The target is a protein from Alphaproteobacteria annotated as dihydrodipicolinate reductase, possibly just one domain of it. The site lies across a set of strands and their connecting loops, where hydrophobic side chains sit among acidic ones. The binder is a nanobody, numbered sequentially along its chain rather than by an antibody convention.

Target sequence: MLRSLAICGVLMLAALPARAEFATVQDRATFLDLVAGRTLSRPMVTLKVTPDGAISGQGALWQVTGAWTWREGYFCRDLNWGGDALGYDCQVVLARGDTIRFVAERGRGDQAEFKLR

Starting nanobody: QVQLQESGGGLVQAGGSLRLSCAASGTGGVIPAEGWYRQAPGKERELVAGINKVGRTKYADSVKGRFTISRDNAKNTVYLQMNSLKPEDTAVYYCAVEGFLDPYGMKIGAYWGQGTQVTVSS

Computed backbone of the complex, before any changes:
Amino acid sequence: MLRSLAICGVLMLAALPARAEFATVQDRATFLDLVAGRTLSRPMVTLKVTPDGAISGQGALWQVTGAWTWREGYFCRDLNWGGDALGYDCQVVLARGDTIRFVAERGRGDQAEFKLR
Amino acid sequence: QVQLQESGGGLVQAGGSLRLSCAASGTGGVIPAEGWYRQAPGKERELVAGINKVGRTKYADSVKGRFTISRDNAKNTVYLQMNSLKPEDTAVYYCAVEGFLDPYGMKIGAYWGQGTQVTVSS
């Protein structure tokens, strides 16, 4: 009659998973659910990413313009910053709550994080 | 790690000139964009002038025609030539590296120098 006490502790541990973990964004529809209609923000940088394949925004004093497509699980984009062409790159996208992370060079490169507002 | 060192500040009479320099180290390449900002006591830090890698410039309205920003990529140094100085130009002047993450290995954000005092007397 005392074997029922072991079950209550397990349910408490199941309530706290994955708060600190980024999840990979694997398709275009999931990506757009995160970014469409919202501003990607970090210090001195604001960007908008729109469903028509455009990127716009501001980095410090200079305008950001660009284009993106979703290809084979990657966010692929071309950017211009104040007349400086930053080049084409395909990036892994991850998300955690209101934070979105891009990892350059198909996940092998540098990363940048933005808040979604 | 990026470090910025301002120099060239000092005390000057109204109508005089100063040339500020900002030397950058630890950048790993040509800085994508740089700017000069200033902060007077009790005021918010404000843009004075900016210059980017392709040579575009911007100026605050209050300094247009009097100040000139330039860069020397070989020395990784940015200059602010300040002519026709006014008492209202009195402030601490800060150099900053501006931009955002790019795939060429430079991470750019709010990197600021320690500041150089400019005092313009009447």

All structures and binding effects here are computed estimates, and only experiments could confirm them.

At the start, the nanobody's CDR2 lies against target Trp62 and the stretch from Gly82 to Asp84, while CDR1 touches target Trp81. In CDR3, Phe100 sits among target Val45, Val64, Leu79, Trp81 and Leu86, and Lys107 forms a salt bridge with target Asp110. Each candidate is made from the best design so far, the working design, and compared with it.

The first mutation, Asn52 to Leu in CDR2, is a large predicted loss for binding. Asn52 rests against target Trp62 and hydrogen-bonds to the backbone of target Gly82. Leucine is similar in size but cannot make that bond, which may be why the candidate has no reliable docked position. We keep the starting design.

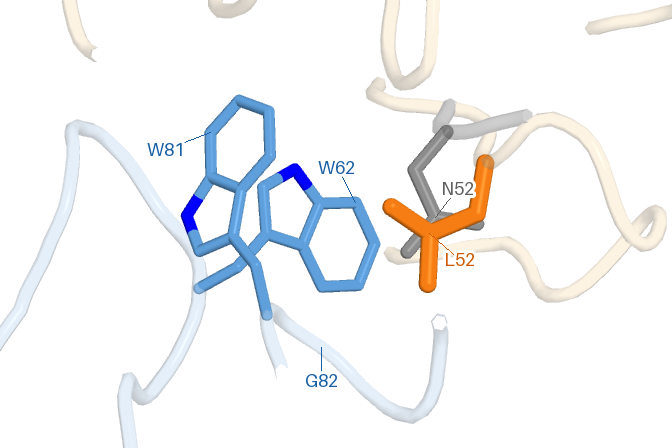
Asn52 to Leu beside target Trp62, Trp81 and Gly82, with the old side chain gray, the new one orange and target residues blue. In every panel, a dashed line is a polar contact in that particular model; a bond that most other predictions lack is treated as absent in the text.

With Arg56 to Pro, Thr57 to Pro and Tyr104 to Val, predicted recognition of the target is far poorer. Arg56 lies against target Trp62 and Gly82 and bonds to the latter's backbone; Thr57 only grazes Trp62, and Tyr104 has no consistent partner. The candidate cannot be placed with confidence. Consecutive prolines could distort CDR2, though the three changes cannot be separated.

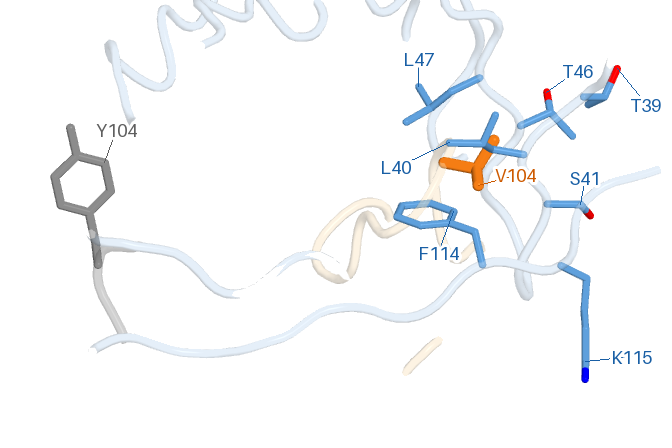
Tyr104 to Val, laid onto the earlier design's pose, with target Thr39 to Ser41, Thr46, Leu47, Phe114 and Lys115.

The mutant combining Asn52 to Ser, Arg56 to Val and Thr57 to Ser is expected to bind much less avidly. Its docking is again uncertain. It replaces both side chains that bond to the backbone of target Gly82, and the shorter substitutes probably cannot reach it.

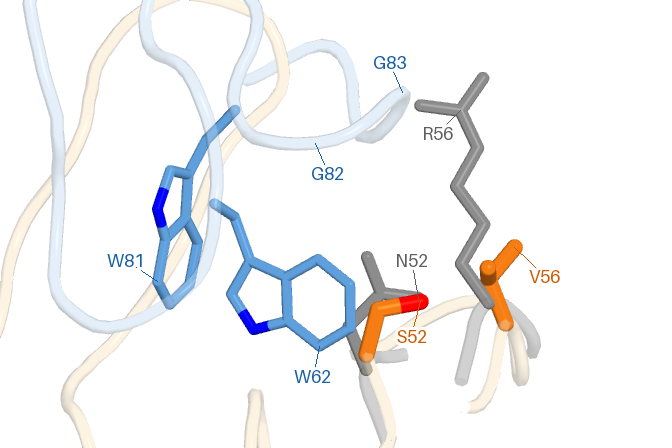
Asn52 to Ser and Arg56 to Val, laid onto the earlier design's pose, near target Trp62, Trp81, Gly82 and Gly83.

Arg56 to Thr alone comes out as affinity-lowering in the prediction. Threonine still meets target Trp62 but loses Gly82, hydrogen bond included. Nearby, binder Val54 gives up its contact with target Asp84 while Lys53 settles against it. The short, branched side chain seems a poorer fit for this edge of the interface, and Arg56 stays.

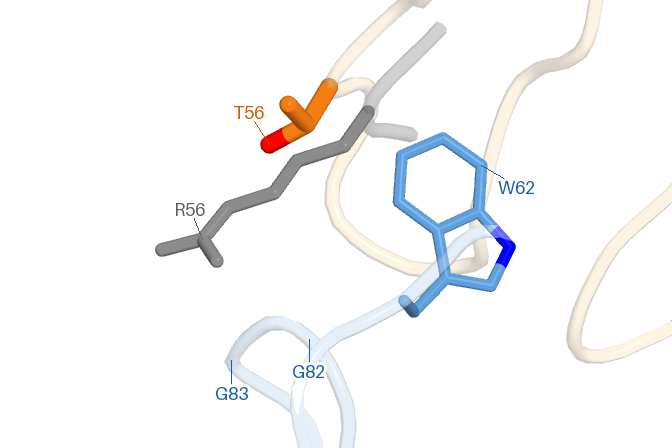
Arg56 to Thr near target Trp62, Gly82 and Gly83.

Pairing Asn52 to Leu with Lys53 to Arg hurts modelled binding badly. Arginine could in principle preserve the salt bridge from Lys53 to target Asp84, but no dependable complex emerges. Leu52 was already damaging by itself, so we learn only that Arg53 does not rescue it.

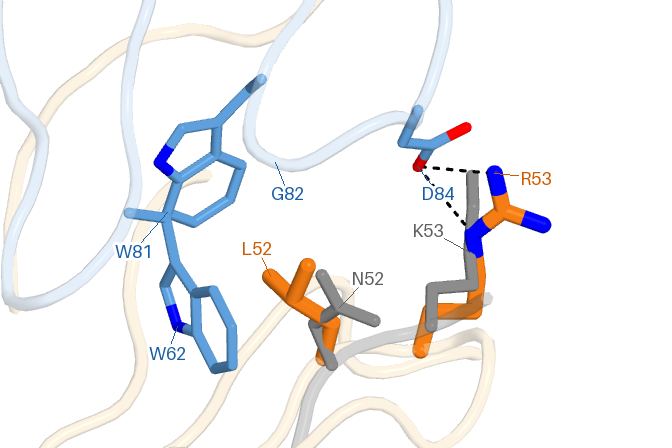
Asn52 to Leu and Lys53 to Arg with target Trp62, Trp81, Gly82 and Asp84.

Asn52 to Val, Phe100 to Ile and Ile108 to Asp together are a large predicted loss. Valine cannot supply the bond to target Gly82, isoleucine offers the hydrophobic patch around target Trp81 less surface than phenylalanine, and Asp108 adds charge at a position with no steady contact. With the docking unresolved, any of these could contribute.

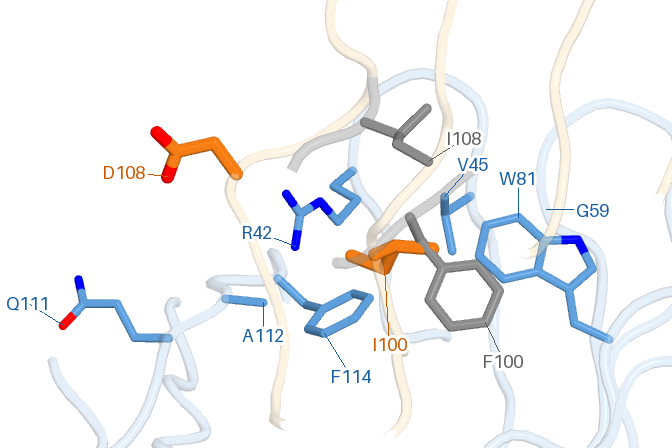
Phe100 to Ile and Ile108 to Asp with target Arg42, Val45, Gly59, Trp81, Gln111, Ala112 and Phe114.

In the variant with Gly50 to Asp and Val54 to Leu, computed recognition is far poorer, and no convincing binding arrangement appears. Gly50 just brushes target Leu61 and Trp62, where a charged side chain may find little room. Val54 fits against target Gly83 and Asp84, which a longer leucine might crowd. The starting design remains the working design.

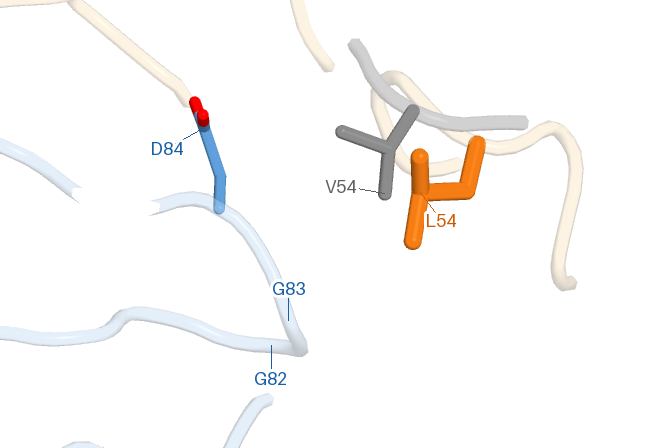
Val54 to Leu beside target Gly82, Gly83 and Asp84.

The mutant with Asp102 to Asn and Gly105 to Thr, both in CDR3, should bind much more avidly, according to the prediction. Position 102 only skims target Asp110 before and after, but asparagine removes a negative charge near that carboxylate. Thr105 makes real contact with Asp110, where glycine hardly did. Binder Tyr104 now makes a backbone hydrogen bond to target Arg77 and lies against target Asp89, and Lys53 moves against target Asp84. Less repulsion and a less flexible loop could both help seat CDR3. This becomes the working design.

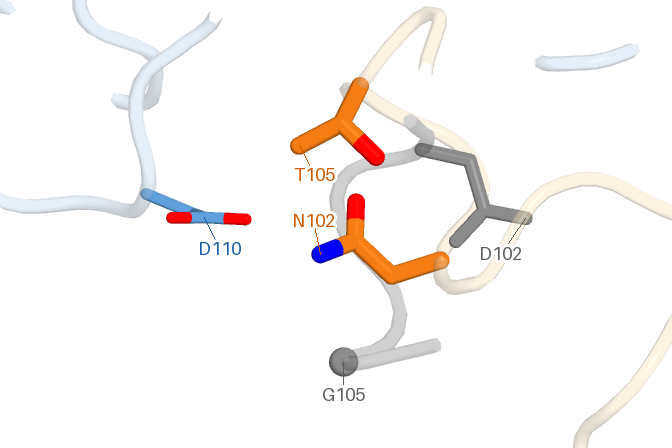
Asp102 to Asn and Gly105 to Thr near target Asp110.

Phe100 to Lys is predicted to lower affinity. In the working design the ring lies against target Trp81 and Leu86, whereas lysine finds no lasting partner. Binder Met106 also loses target Leu47 and Phe114, and Arg56 loses target Trp62. New contacts from binder Pro32, Lys58 and Tyr104 evidently do not compensate. This greasy patch appears to suit a ring better than a charge, so Phe100 stays.

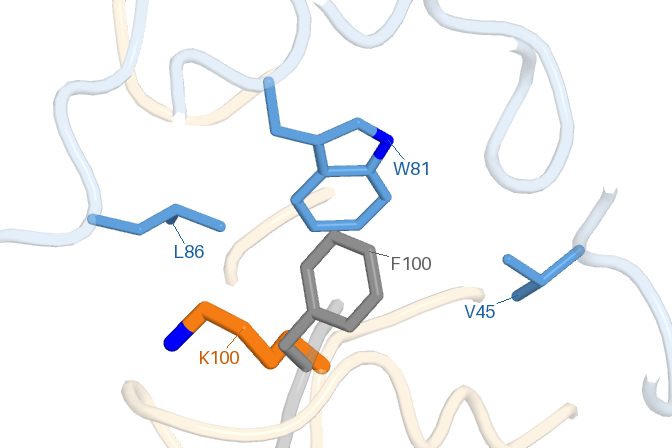
Phe100 to Lys with target Val45, Trp81 and Leu86.

Ile108 to Leu helps predicted binding. Ile108 by now nestles against target Met44, Val45, Gly59 and Ala60. Leucine keeps all of these and also reaches target Trp81, while binder Met106 picks up target Leu86. Moving the branch one carbon outward apparently fills the hydrophobic space better, and Leu108 is carried forward.

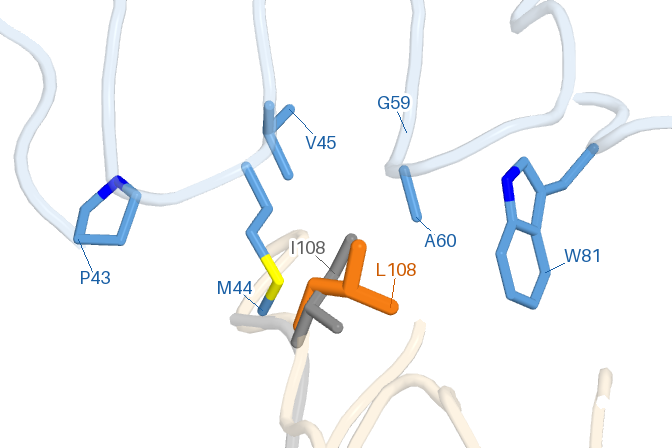
Ile108 to Leu among target Pro43, Met44, Val45, Gly59, Ala60 and Trp81.

Pro32 to Arg, Met106 to Leu and Gly109 to Glu together are a predicted gain. Pro32 in CDR1 has no steady contact at this stage. Arginine lays its stem against target Trp81 and Leu86 and forms a salt bridge with target Asp84, as binder Lys53 loses its own. Leu106 retains target Leu47, Leu79 and Phe114 and adds Val45, but gives up Val64, Leu86 and a backbone bond to Arg42. Position 109 remains marginal at target Met44, and binder Thr105 gains target Ala112. Arg32 is an attractive explanation, but it is not tested alone. All three enter the working design.

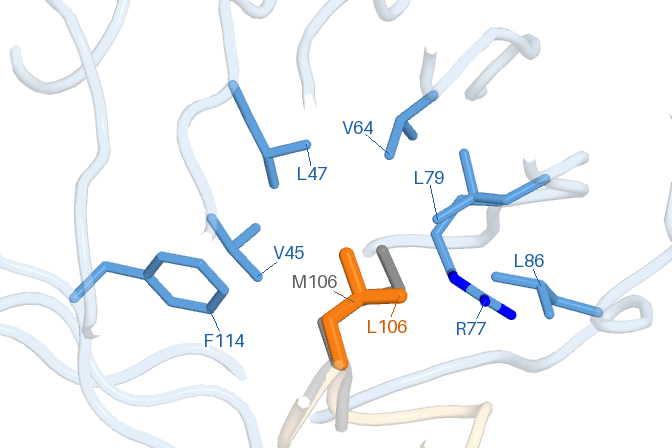
Met106 to Leu among target Val45, Leu47, Val64, Arg77, Leu79, Leu86 and Phe114.

With Lys107 to Gly, modelled recognition is poorer than in the working design. The lysine forms a salt bridge with target Asp110, bonds to the backbone of target Gln111 and touches Ala112. Glycine loses all this and merely grazes target Arg42. New hydrogen bonds from binder Asn102 to Asp110 and from the Thr105 backbone to Arg42 do not seem to make up for it, so Lys107 is retained.

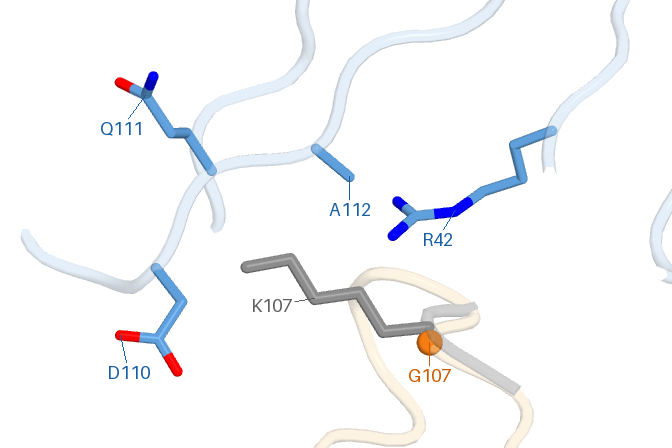
Lys107 to Gly near target Arg42, Asp110, Gln111 and Ala112.

The mutant carrying Glu98 to Asp, Asn102 to Glu and Ala110 to Gly is expected to bind less avidly. Position 98 is peripheral with either acid. Glu102 puts negative charge back near target Asp110, and binder Gly110 largely loses the contact alanine made with target Met44. Either could account for the decline, which comes despite a restored salt bridge between binder Lys53 and target Asp84. None is kept.

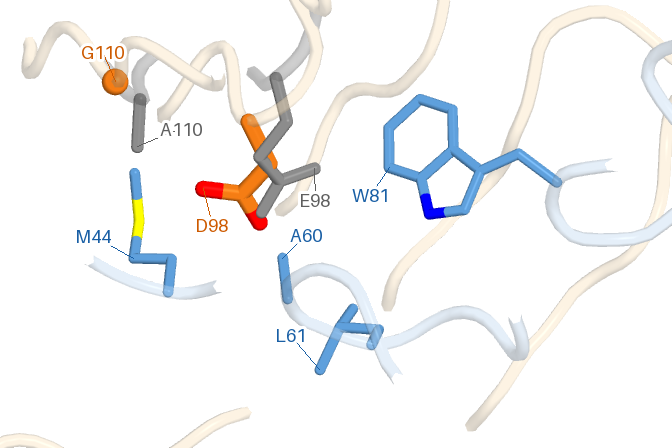
Glu98 to Asp and Ala110 to Gly with target Met44, Ala60, Leu61 and Trp81.

Arg32 to Lys, Phe100 to Lys and Tyr104 to Met come out as strongly affinity-lowering in the prediction. Lys32 keeps target Trp81 and Asp84 but loses Leu86, and Lys100 again has no stable partner. Met104 holds target Asp89 and the backbone bond to Gln91, and adds one to Arg77, but lacks the tyrosine's contacts with target Ala104 and Glu105. Binder Ala33 and Val54 also lose contacts. The drop exceeds that for Lys100 alone, suggesting that the other changes add to it, though the background differs.

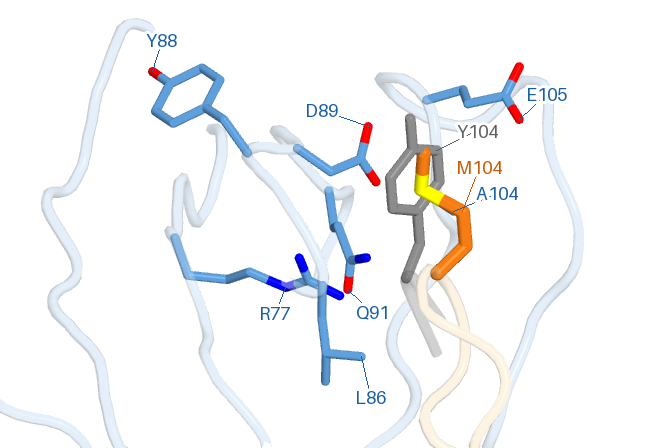
Tyr104 to Met with target Arg77, Leu86, Tyr88, Asp89, Gln91, Ala104 and Glu105.

Arg56 to Ser neither helps nor hurts predicted binding appreciably. Like threonine earlier, serine keeps target Trp62 and loses Gly82, while binder Lys58 gains contact with target Leu61. Arginine's hydrogen bond is therefore dispensable here. Perhaps the better-seated CDR3 makes it less important, or serine fits where threonine does not; the contacts do not settle it. The working design keeps Arg56.

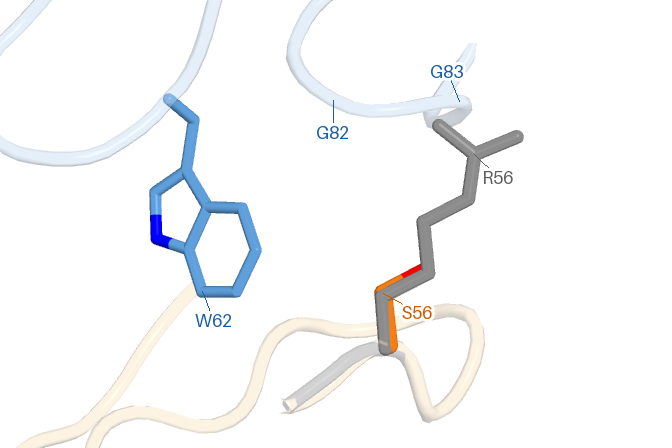
Arg56 to Ser near target Trp62, Gly82 and Gly83.

Ile51 to Tyr, Lys58 to His and Leu106 to Ala are together a predicted loss. Position 51 scarcely meets target Trp62 either way. His58 lies against target Leu61 and Trp62 but lacks the lysine's bond to the Leu61 backbone. Ala106 only skirts the pocket that leucine filled between target Val45, Leu47, Leu79 and Phe114. An underfilled pocket and the missing bond are both plausible causes, and new contacts from binder Tyr104 and Lys107 do not offset the loss.

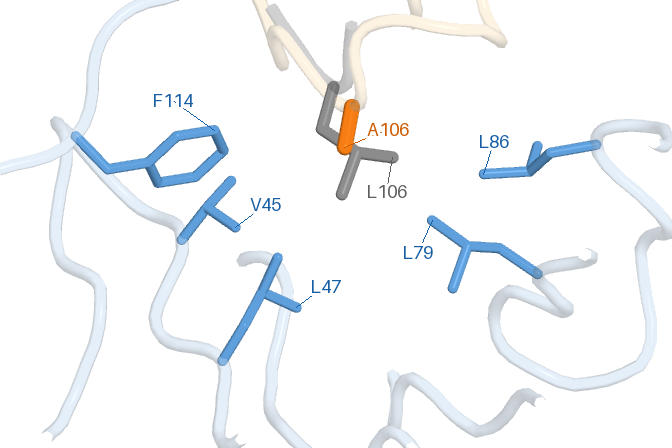
Leu106 to Ala among target Val45, Leu47, Leu79, Leu86 and Phe114.

The best design overall thus carries Pro32 to Arg, Asp102 to Asn, Gly105 to Thr, Met106 to Leu, Ile108 to Leu and Gly109 to Glu. It is predicted to bind far better than the start, with a confidently modelled interface.

Final nanobody: QVQLQESGGGLVQAGGSLRLSCAASGTGGVIRAEGWYRQAPGKERELVAGINKVGRTKYADSVKGRFTISRDNAKNTVYLQMNSLKPEDTAVYYCAVEGFLNPYTLKLEAYWGQGTQVTVSS

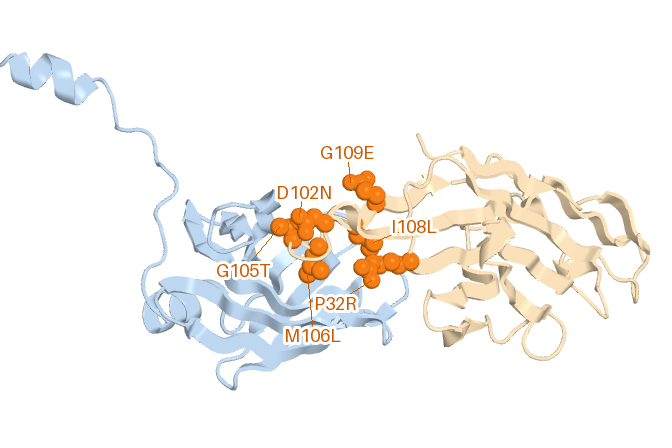
The whole final complex, target pale blue and binder pale orange, with side chains that differ from the start as orange spheres.

The predictions favor a binder whose CDR3 covers the target's hydrophobic surface: phenylalanine at 100 against target Trp81 and Leu86, leucine at 106 in the pocket by target Leu47, Leu79 and Phe114, and leucine at 108 between target Met44, Val45 and Trp81. Around that core they favor complementing the target's acids, with binder Lys107 paired to Asp110 and, on less direct evidence, Arg32 paired to Asp84. Neutral Asn102 with Thr105 accompanies the largest predicted gain, after which binder Tyr104 lies against target Asp89.

In CDR2 they favor Asn52, which bonds to the backbone of target Gly82 beside Trp62; every candidate replacing it fares far worse. Position 56 is more forgiving, accepting serine in the later design, although threonine costs predicted binding in the starting one. The clearest things to avoid are leucine at 52, lysine at 100 and glycine at 107. Combined mutations also argue, less firmly, against an acid at 102, a small residue at 106, and prolines or extra bulk in CDR2.